Target, a Roseobacteraceae protein with an Activator of Hsp90 ATPase homologue 1/2-like C-terminal domain: MTDTIIQKSIYLRATKAEVWDYLTKPDKLAIWFHKPKVALADGQDYAMFGTESGDKLMWGKVNEARPHDYLEYTFTIAPMGDATSTVKWTLEDVAGGTRLSLEHSGLPQGADAFGLTLALDKGWDEHLGRMRSDVHAE

Starting binder, a nanobody (VHH): EVQLLESGGGEVQPGGSLRLSCAASGFTVSDYAMHWYRQAPGKQREWVSTIWGRGETLYAESVKGRFTISRDNAKNTLYLQMSSLRAEDTAVYYCARSRNLFFANIVWGQGTLVTVKP

Predicted starting complex, target first:
């Protein structure tokens, strides 16, 4: 039985510094994801809120933030109860832009959790698609 | 124009059952994640259950085995069948819609009160 890990990569016509802002700054996160109260920062607890409702939607702790290179935080949403998972973002220079890679691991395991896995898998596709669309809009 | 209208709340004795309904308008329920939340007096609103996709369901641990979420796509209506009700289930129950299971763009109904008599 293989552990559940969600992995995604997208290519963005933007510098690593610009992509970093999309991952950490409240106003940029609000465009494609959810809005934190303050920029995500190394070692800090965080929570993200719905841009219209204001409800707390996800929360955790930033384990590591290396500007423009790597961001890692723990990830909890309501269906996870008190369980937590880990999201890792890696930014790599490529010719013409940035490759942004996501790894979401530590997810609840077993057949009872597979519905959550499918939901997160689809949700990441939808949100990354919004980010890519905004970055590439002229 | 998007509306969620809950009904079916009321008083019930411990061990009893109730079925809540949420009539949706302005969107198709099967295109979204649909949720039930509840808020007991003096407490924060808490997630209860979700239905999404092809009918996949998720439940809070406190209600597993007692509550069943369902939807009728022809009637554009969400349901919560509650059984084996307990005093701690007393709350205002809210229907909610979100675009996905990250709870993006959540829309709330007005709520319906469920009271489980001591």
């Amino acid at each position: 039985m293989t552990d559940t890990i969600i992995q995604k990569s997208i290519y963005l016509r933007a510098t690593k510094a610009e992509v970093w802002d999309y991952l950490t700054k409240p106003d940029k996160l609000a465009i494609w994801f959810h809005k934190p109260k303050v920029a995500l920062a190394d070692g800090q607890d965080y929570a993200m809120f719905g841009t219209e409702s204001g409800d707390k939607l996800m929360w955790g702790k930033v384990n590591e933030a290396r500007p423009h290179d790597y961001l890692e935080y723990t990830f909890t949403i309501a269906p996870m109860g008190d369980a937590t998972s880990t999201v890792k973002w890696t930014l790599e220079d490529v010719a013409g832009g940035t490759r942004l890679s996501l790894e979401h691991s530590g997810l609840p395991q077993g057949a009872d959790a597979f519905g959550l896995t499918l939901a997160l898998d689809k949700g990441w596709d939808e949100h990354l698609g919004r980010m890519r669309s905004d970055v590439h809009a002229e | 124009e998007v509306q969620l209208l809950e009904s079916g709340g009321g008083e019930v004795q411990p061990g009893g059952s109730l079925r809540l309904s949420c009539a949706a308008s302005g969107f198709t329920v099967s295109d979204y994640a649909m949720h039930w939340y509840r808020q007991a007096p003096g407490k924060q609103r808490e997630w209860v259950s979700t239905i999404w996709g092809r009918g996949e369901t998720l439940y809070a641990e406190s209600v597993k085995g007692r509550f069943t979420i369902s939807r009728d796509n022809a009637k554009n209506t969400l349901y919560l069948q509650m059984s084996s009700l307990r005093a701690e289930d007393t709350a205002v129950y809210y229907c909610a819609r979100s675009r996905n299971l990250f709870f993006a763009n959540i829309v709330w109904g007005q709520g319906t009160l469920v009271t489980v008599k001591p």

The site is largely helical, taking in target residues from Gly115 to Arg130 along with Ala78 and Pro79. Strands contribute Leu57, Met58 and Phe75, and loops add Phe33, His34, Ser53, Asp55 and Ile77. Numbering is sequential along each chain, not by an antibody scheme.

All structures and outcomes here are model predictions, untested by experiment. Each design is compared with the template, the best variant up to that point.

## Design 1: Phe102→His

Phe102, in the binder's CDR3, sits among target Phe33, Phe75, Leu120, Gly123, Trp124 and His127, with a backbone hydrogen bond to His34. With histidine the design ranks lower, and the template stays. The model cannot place this binder reliably. A smaller, more polar ring probably suits the largely hydrophobic pocket less well.

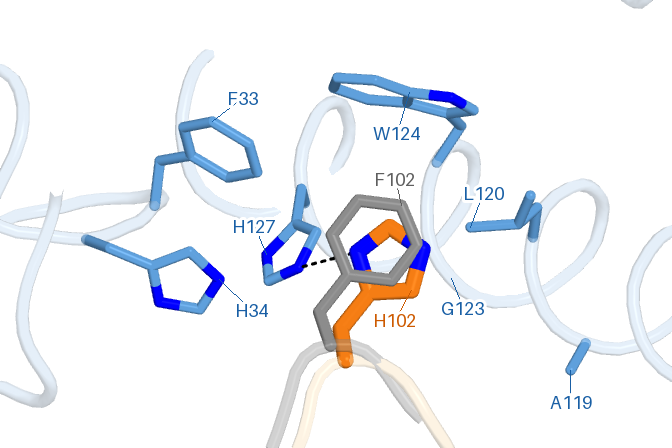
Phe102→His, with the old side chain gray, the new one orange and target residues, including Phe33, Trp124 and His127, blue. Only one of the repeated predictions is pictured each time, with dashes for its possible hydrogen bonds; the text goes by what most predictions agree on, which may be fewer bonds.

## Design 2: Trp52→Phe

Trp52 in CDR2 lies against target Gly115, Leu118 and Ala119. The phenylalanine design ranks about level and is not kept. The new ring meets target Gly115, Leu116 and Ala119. Binder Leu58 and Leu101 also reach target Leu116, while binder Arg45 loses its salt bridge to target Asp55, so gains and losses may cancel.

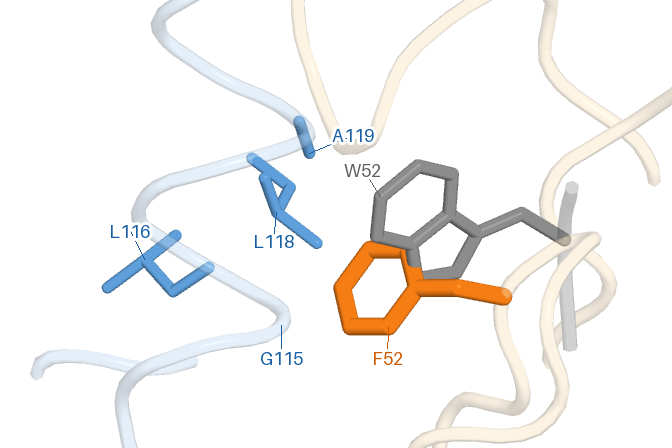
Trp52→Phe beside target Gly115, Leu116, Leu118 and Ala119.

## Design 3: Arg99→Ser

Arg99 in CDR3 holds its positive charge near target Arg130. Computed binding hardly moves with serine, leaving the template unchanged. Ser99 has no lasting contact with the target. Any relief from repulsion may be offset by lost polar contacts, including the hydrogen bond from binder Asn100 to target Glu126.

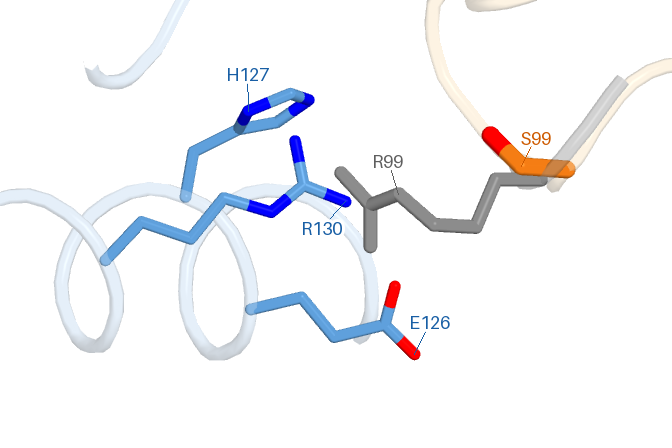
Arg99→Ser with target Glu126, His127 and Arg130.

## Design 4: Asn105→Asp

Asn105 in CDR3 only grazes target Glu52 and Arg130. The aspartate design ranks far higher and becomes the template. Asp105 forms a salt bridge with target Arg130. Adding a complementary charge with almost no change in shape likely explains the gain, which comes even though binder Trp108 loses its hydrogen bond to target Asp55.

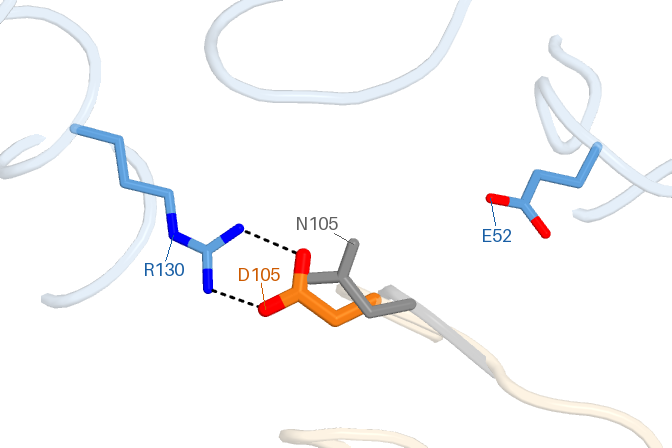
Asn105→Asp with target Glu52 and Arg130.

## Design 5: Asn100→Val

Asn100 in CDR3 rests on target Gly123 and hydrogen-bonds to Glu126 and His127. Computed binding goes down sharply, and valine is dropped. Val100 merely brushes target Ala119, the binder shifts, and its Phe102 and Phe103 each lose some contact. The amide's hydrogen bonds, which valine cannot make, probably help position the loop.

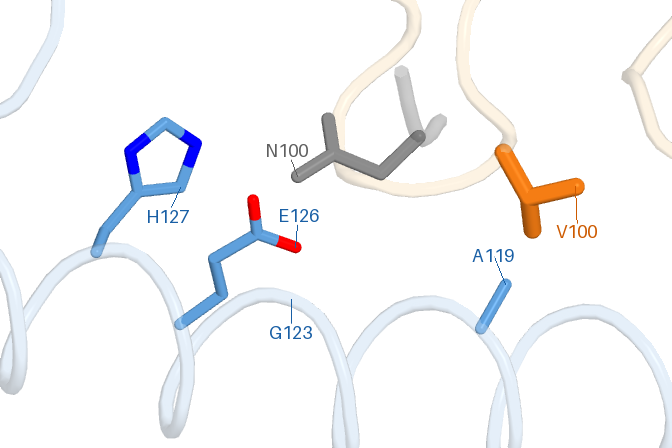
Asn100→Val with target Ala119, Gly123, Glu126 and His127.

## Design 6: Ala104→Gln

Ala104 in CDR3 has only faint contact with target His34, His127 and Arg130. Glutamine ranks far worse and is set aside. It presses against target His127 and Arg130, while binder Asn100 loses its hydrogen bond to that histidine. One possible cost is partly burying a polar amide without a good partner.

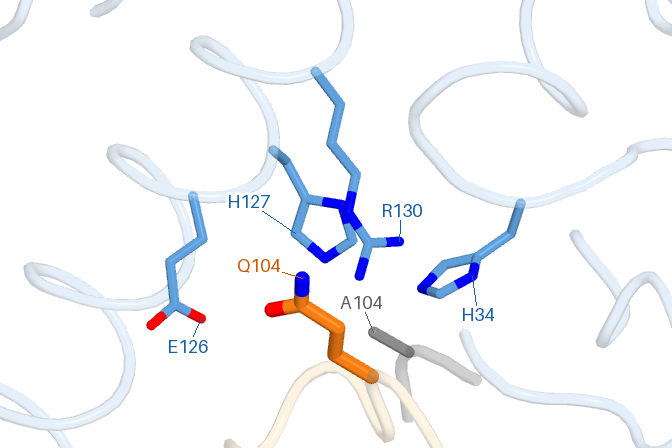
Ala104→Gln with target His34, Glu126, His127 and Arg130.

## Design 7: Phe102→Glu

In the current template, binder Phe102 keeps its pocket contacts and also reaches target Ile77. The glutamate design is far less likely to bind, by the model, and is discarded. No reliable arrangement of the complex emerges. Removing the ring and putting a charge among nonpolar side chains are both plausible penalties.

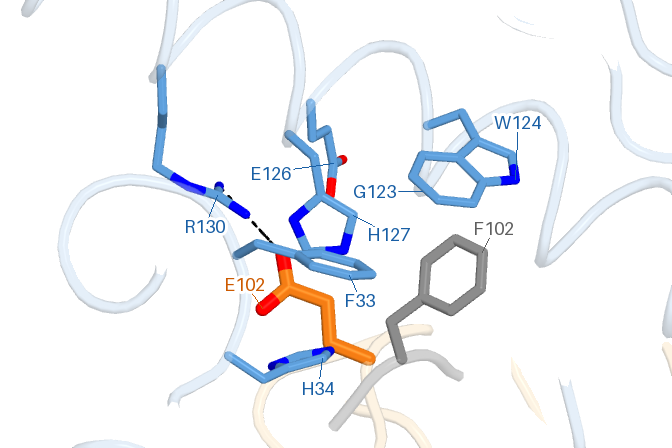
Phe102→Glu with target Phe33, His34, Trp124 and His127.

## Design 8: Trp52→Leu

Binder Trp52 now lies along target Gly115, Leu116 and Ala119. Leucine ranks better and joins Asp105 in the template. Leu52 itself only skims target Gly115 and Ala119, but binder Leu101 gains contact with target Ile77 and Leu120, and binder Phe103 with Ile77. Binder Leu58 eases off target Pro79. A smaller, nonaromatic residue here may let CDR3 settle more closely.

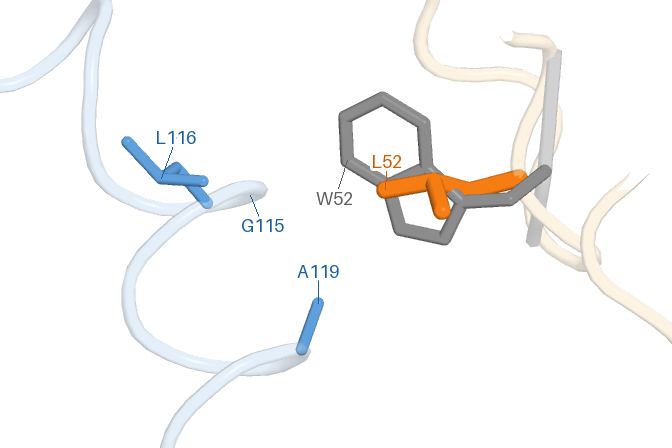
Trp52→Leu beside target Gly115, Leu116 and Ala119.

## Design 9: Phe103→Val

Phe103 in CDR3 covers target Leu57, Ile77 and Pro79. With valine the design is expected to be a much weaker binder, so the template stands. Val103 contacts target His127 instead, and both the binder's Arg45 salt bridge and its Asn100 bond to that histidine disappear. Valine seems too short to span the hydrophobic patch.

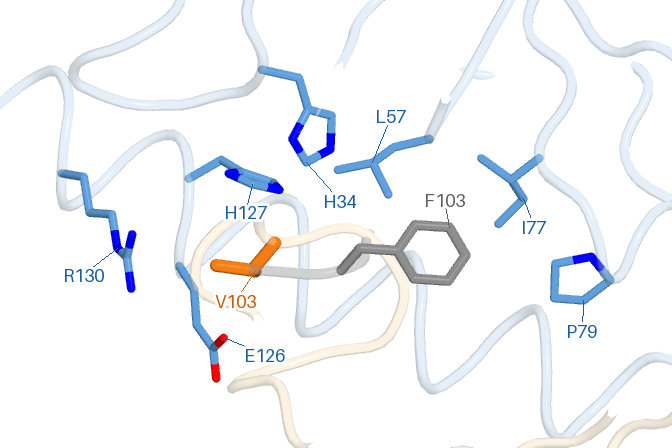
Phe103→Val with target Leu57, Ile77, Pro79 and His127.

## Design 10: Leu58→Lys

Leu58 in CDR2 is just within reach of target Pro79. The ranking is essentially unchanged with lysine, which is not adopted. Lys58 makes the same glancing contact, suggesting an edge position where a charge can remain in solvent.

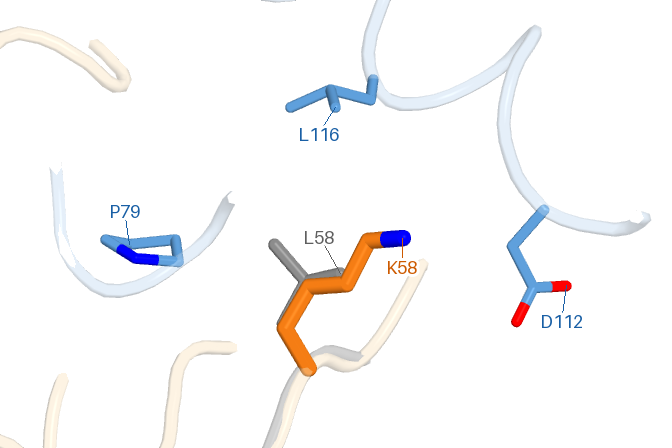
Leu58→Lys with target Pro79, Asp112 and Leu116.

## Design 11: Ala104→Gln

On the template carrying Leu52, binder Ala104 still lightly touches target His34, His127 and Arg130. The glutamine design ranks far lower, and alanine stays. Gln104 again lies against target His127 and Arg130, but this time no contact is lost elsewhere. The broken hydrogen bond in design 6 is thus unlikely to be the whole cause, and the contacts alone do not explain the drop.

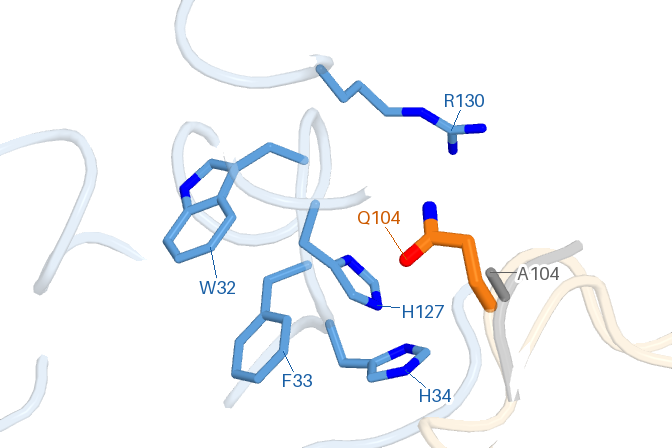
Ala104→Gln with target Trp32, Phe33, His34, His127 and Arg130.

## Design 12: Glu56→Asn

Glu56 in CDR2 leans on target Gly115. Asparagine leaves computed binding about where it was and is not carried forward. Asn56 has only marginal contact with that glycine, so neither this contact nor the negative charge appears to matter much.

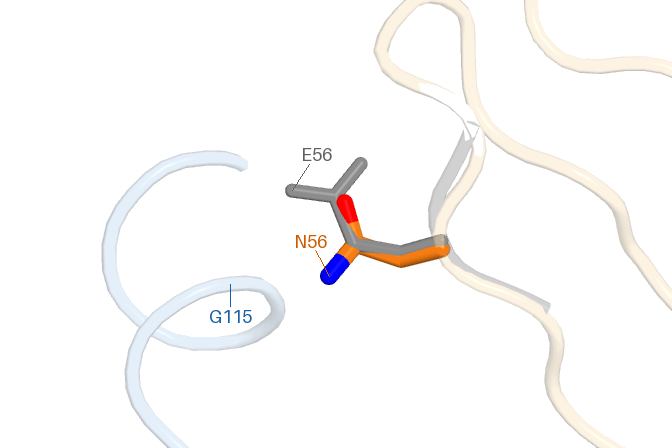
Glu56→Asn beside target Gly115.

## Design 13: Asn100→Ser

Binder Asn100 sits over target Gly123, hydrogen-bonded to Glu126 and His127. Serine ranks much worse, and the template keeps asparagine. Ser100 bonds to target His127 but not Glu126, and binder Leu101 and Phe102 lose some hydrophobic contacts. Taken with valine, this suggests that the position needs the amide's reach as well as its polarity.

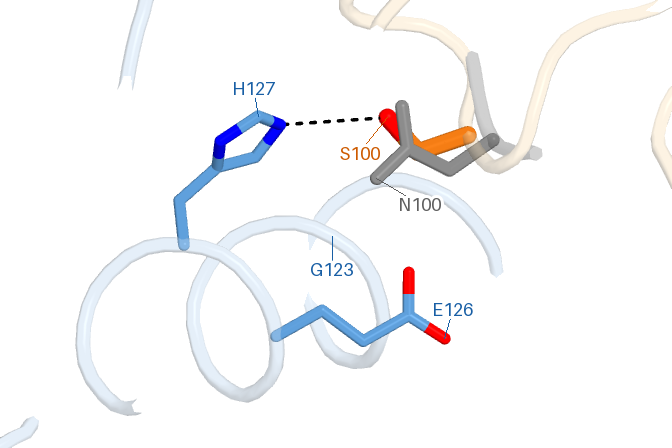
Asn100→Ser with target Gly123, Glu126 and His127.

## Design 14: Asp105→Thr

Binder Asp105 is paired with target Arg130 in a salt bridge. On substitution, computed binding goes down steeply, so aspartate remains. Thr105 touches target Glu52 instead, and binder Arg45 and Asn100 lose their links to target Asp55 and His127, respectively. Since neutral asparagine and threonine both trail aspartate, the charge is probably what counts.

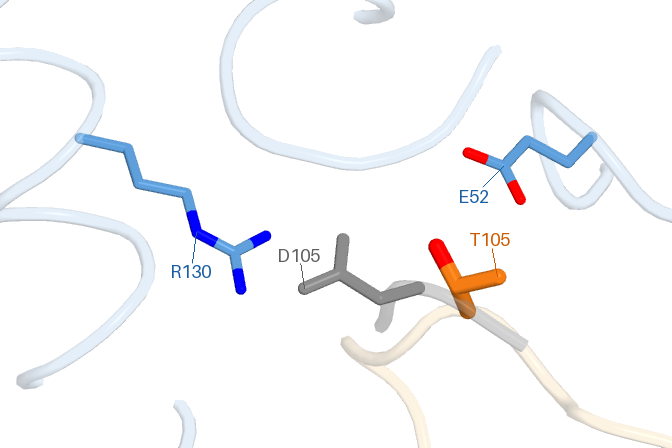
Asp105→Thr with target Glu52 and Arg130.

## Design 15: Phe102→Ile

Binder Phe102 is here surrounded by target Phe33, Met58, Phe75, Leu120, Gly123, Trp124 and His127, its backbone bonded to His34. By the model, the isoleucine design is much less likely to bind, and it is not kept. Ile102 retains all of these contacts except Met58, while binder Asn100 loses its bond to target Glu126. Such similar contacts explain the large drop only partly. A branched aliphatic chain presumably fits among aromatic neighbors less well than a flat phenyl ring.

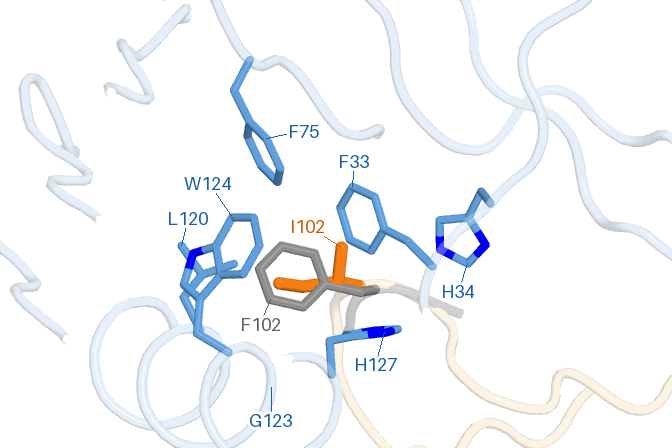
Phe102→Ile among target Phe33, Phe75, Leu120, Trp124 and His127.

## Design 16: Ala104→Met

Binder Ala104 scarcely reaches target His34, His127 and Arg130. With methionine, computed binding goes up, and this design becomes the template. Met104 lies across target Glu126, His127 and Arg130. Binder Arg99 gains a backbone hydrogen bond to target Lys122, and binder Phe102 contacts target Ile77. Glutamine is similar in length, so methionine's advantage plausibly comes from covering this surface without burying an amide.

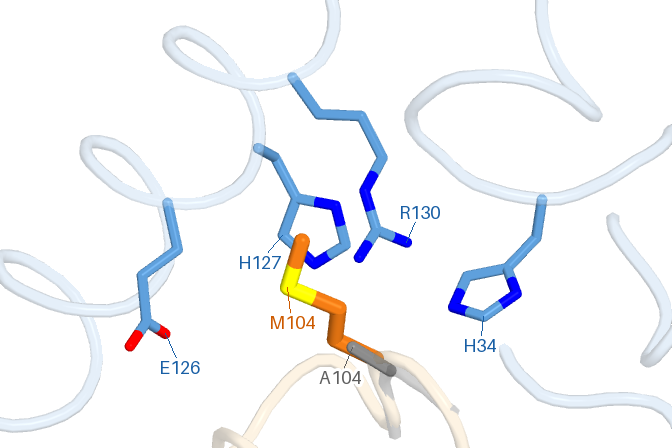
Ala104→Met with target His34, Glu126, His127 and Arg130.

## The best design

The top variant carries Trp52→Leu/Ala104→Met/Asn105→Asp. It ranks far higher than the start, and its interface is predicted with confidence.

Sequence: EVQLLESGGGEVQPGGSLRLSCAASGFTVSDYAMHWYRQAPGKQREWVSTILGRGETLYAESVKGRFTISRDNAKNTLYLQMSSLRAEDTAVYYCARSRNLFFMDIVWGQGTLVTVKP

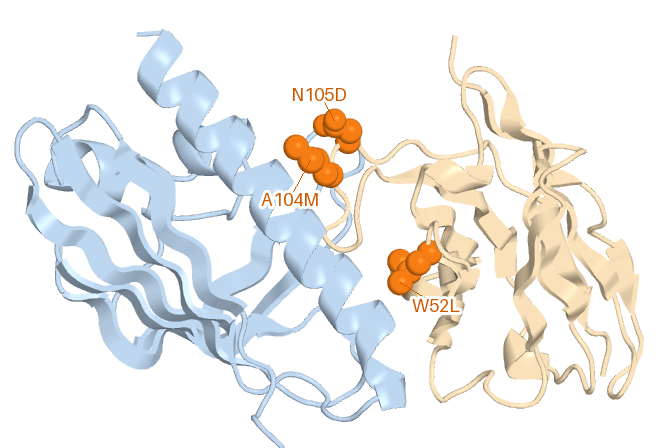
The whole complex, with the target pale blue, the binder pale orange and the side chains of Trp52→Leu/Ala104→Met/Asn105→Asp as orange spheres.

## What this target wants

The predictions favor an interface carried by CDR3. At its hydrophobic center, binder Phe102 fills the pocket lined by target Phe33, Phe75 and Trp124, while binder Leu101 and Phe103 cover the area around target Ile77 and Pro79. Beside them, the model prefers asparagine at binder position 100 to bond with target Glu126 and His127, a long nonpolar side chain at 104, and a negative charge at 105 facing target Arg130.

In CDR2, leucine is favored over aromatic residues at 52. Binder positions 56, 58 and 99 tolerate the one substitution tried at each. Framework Arg45, Trp47 and Trp108 also touch the target, but no design varies them.

The changes to avoid in the binder, by these predictions, are polar, charged or aliphatic replacements for Phe102, shorter side chains at 100 or 103, glutamine at 104 and a neutral residue at 105.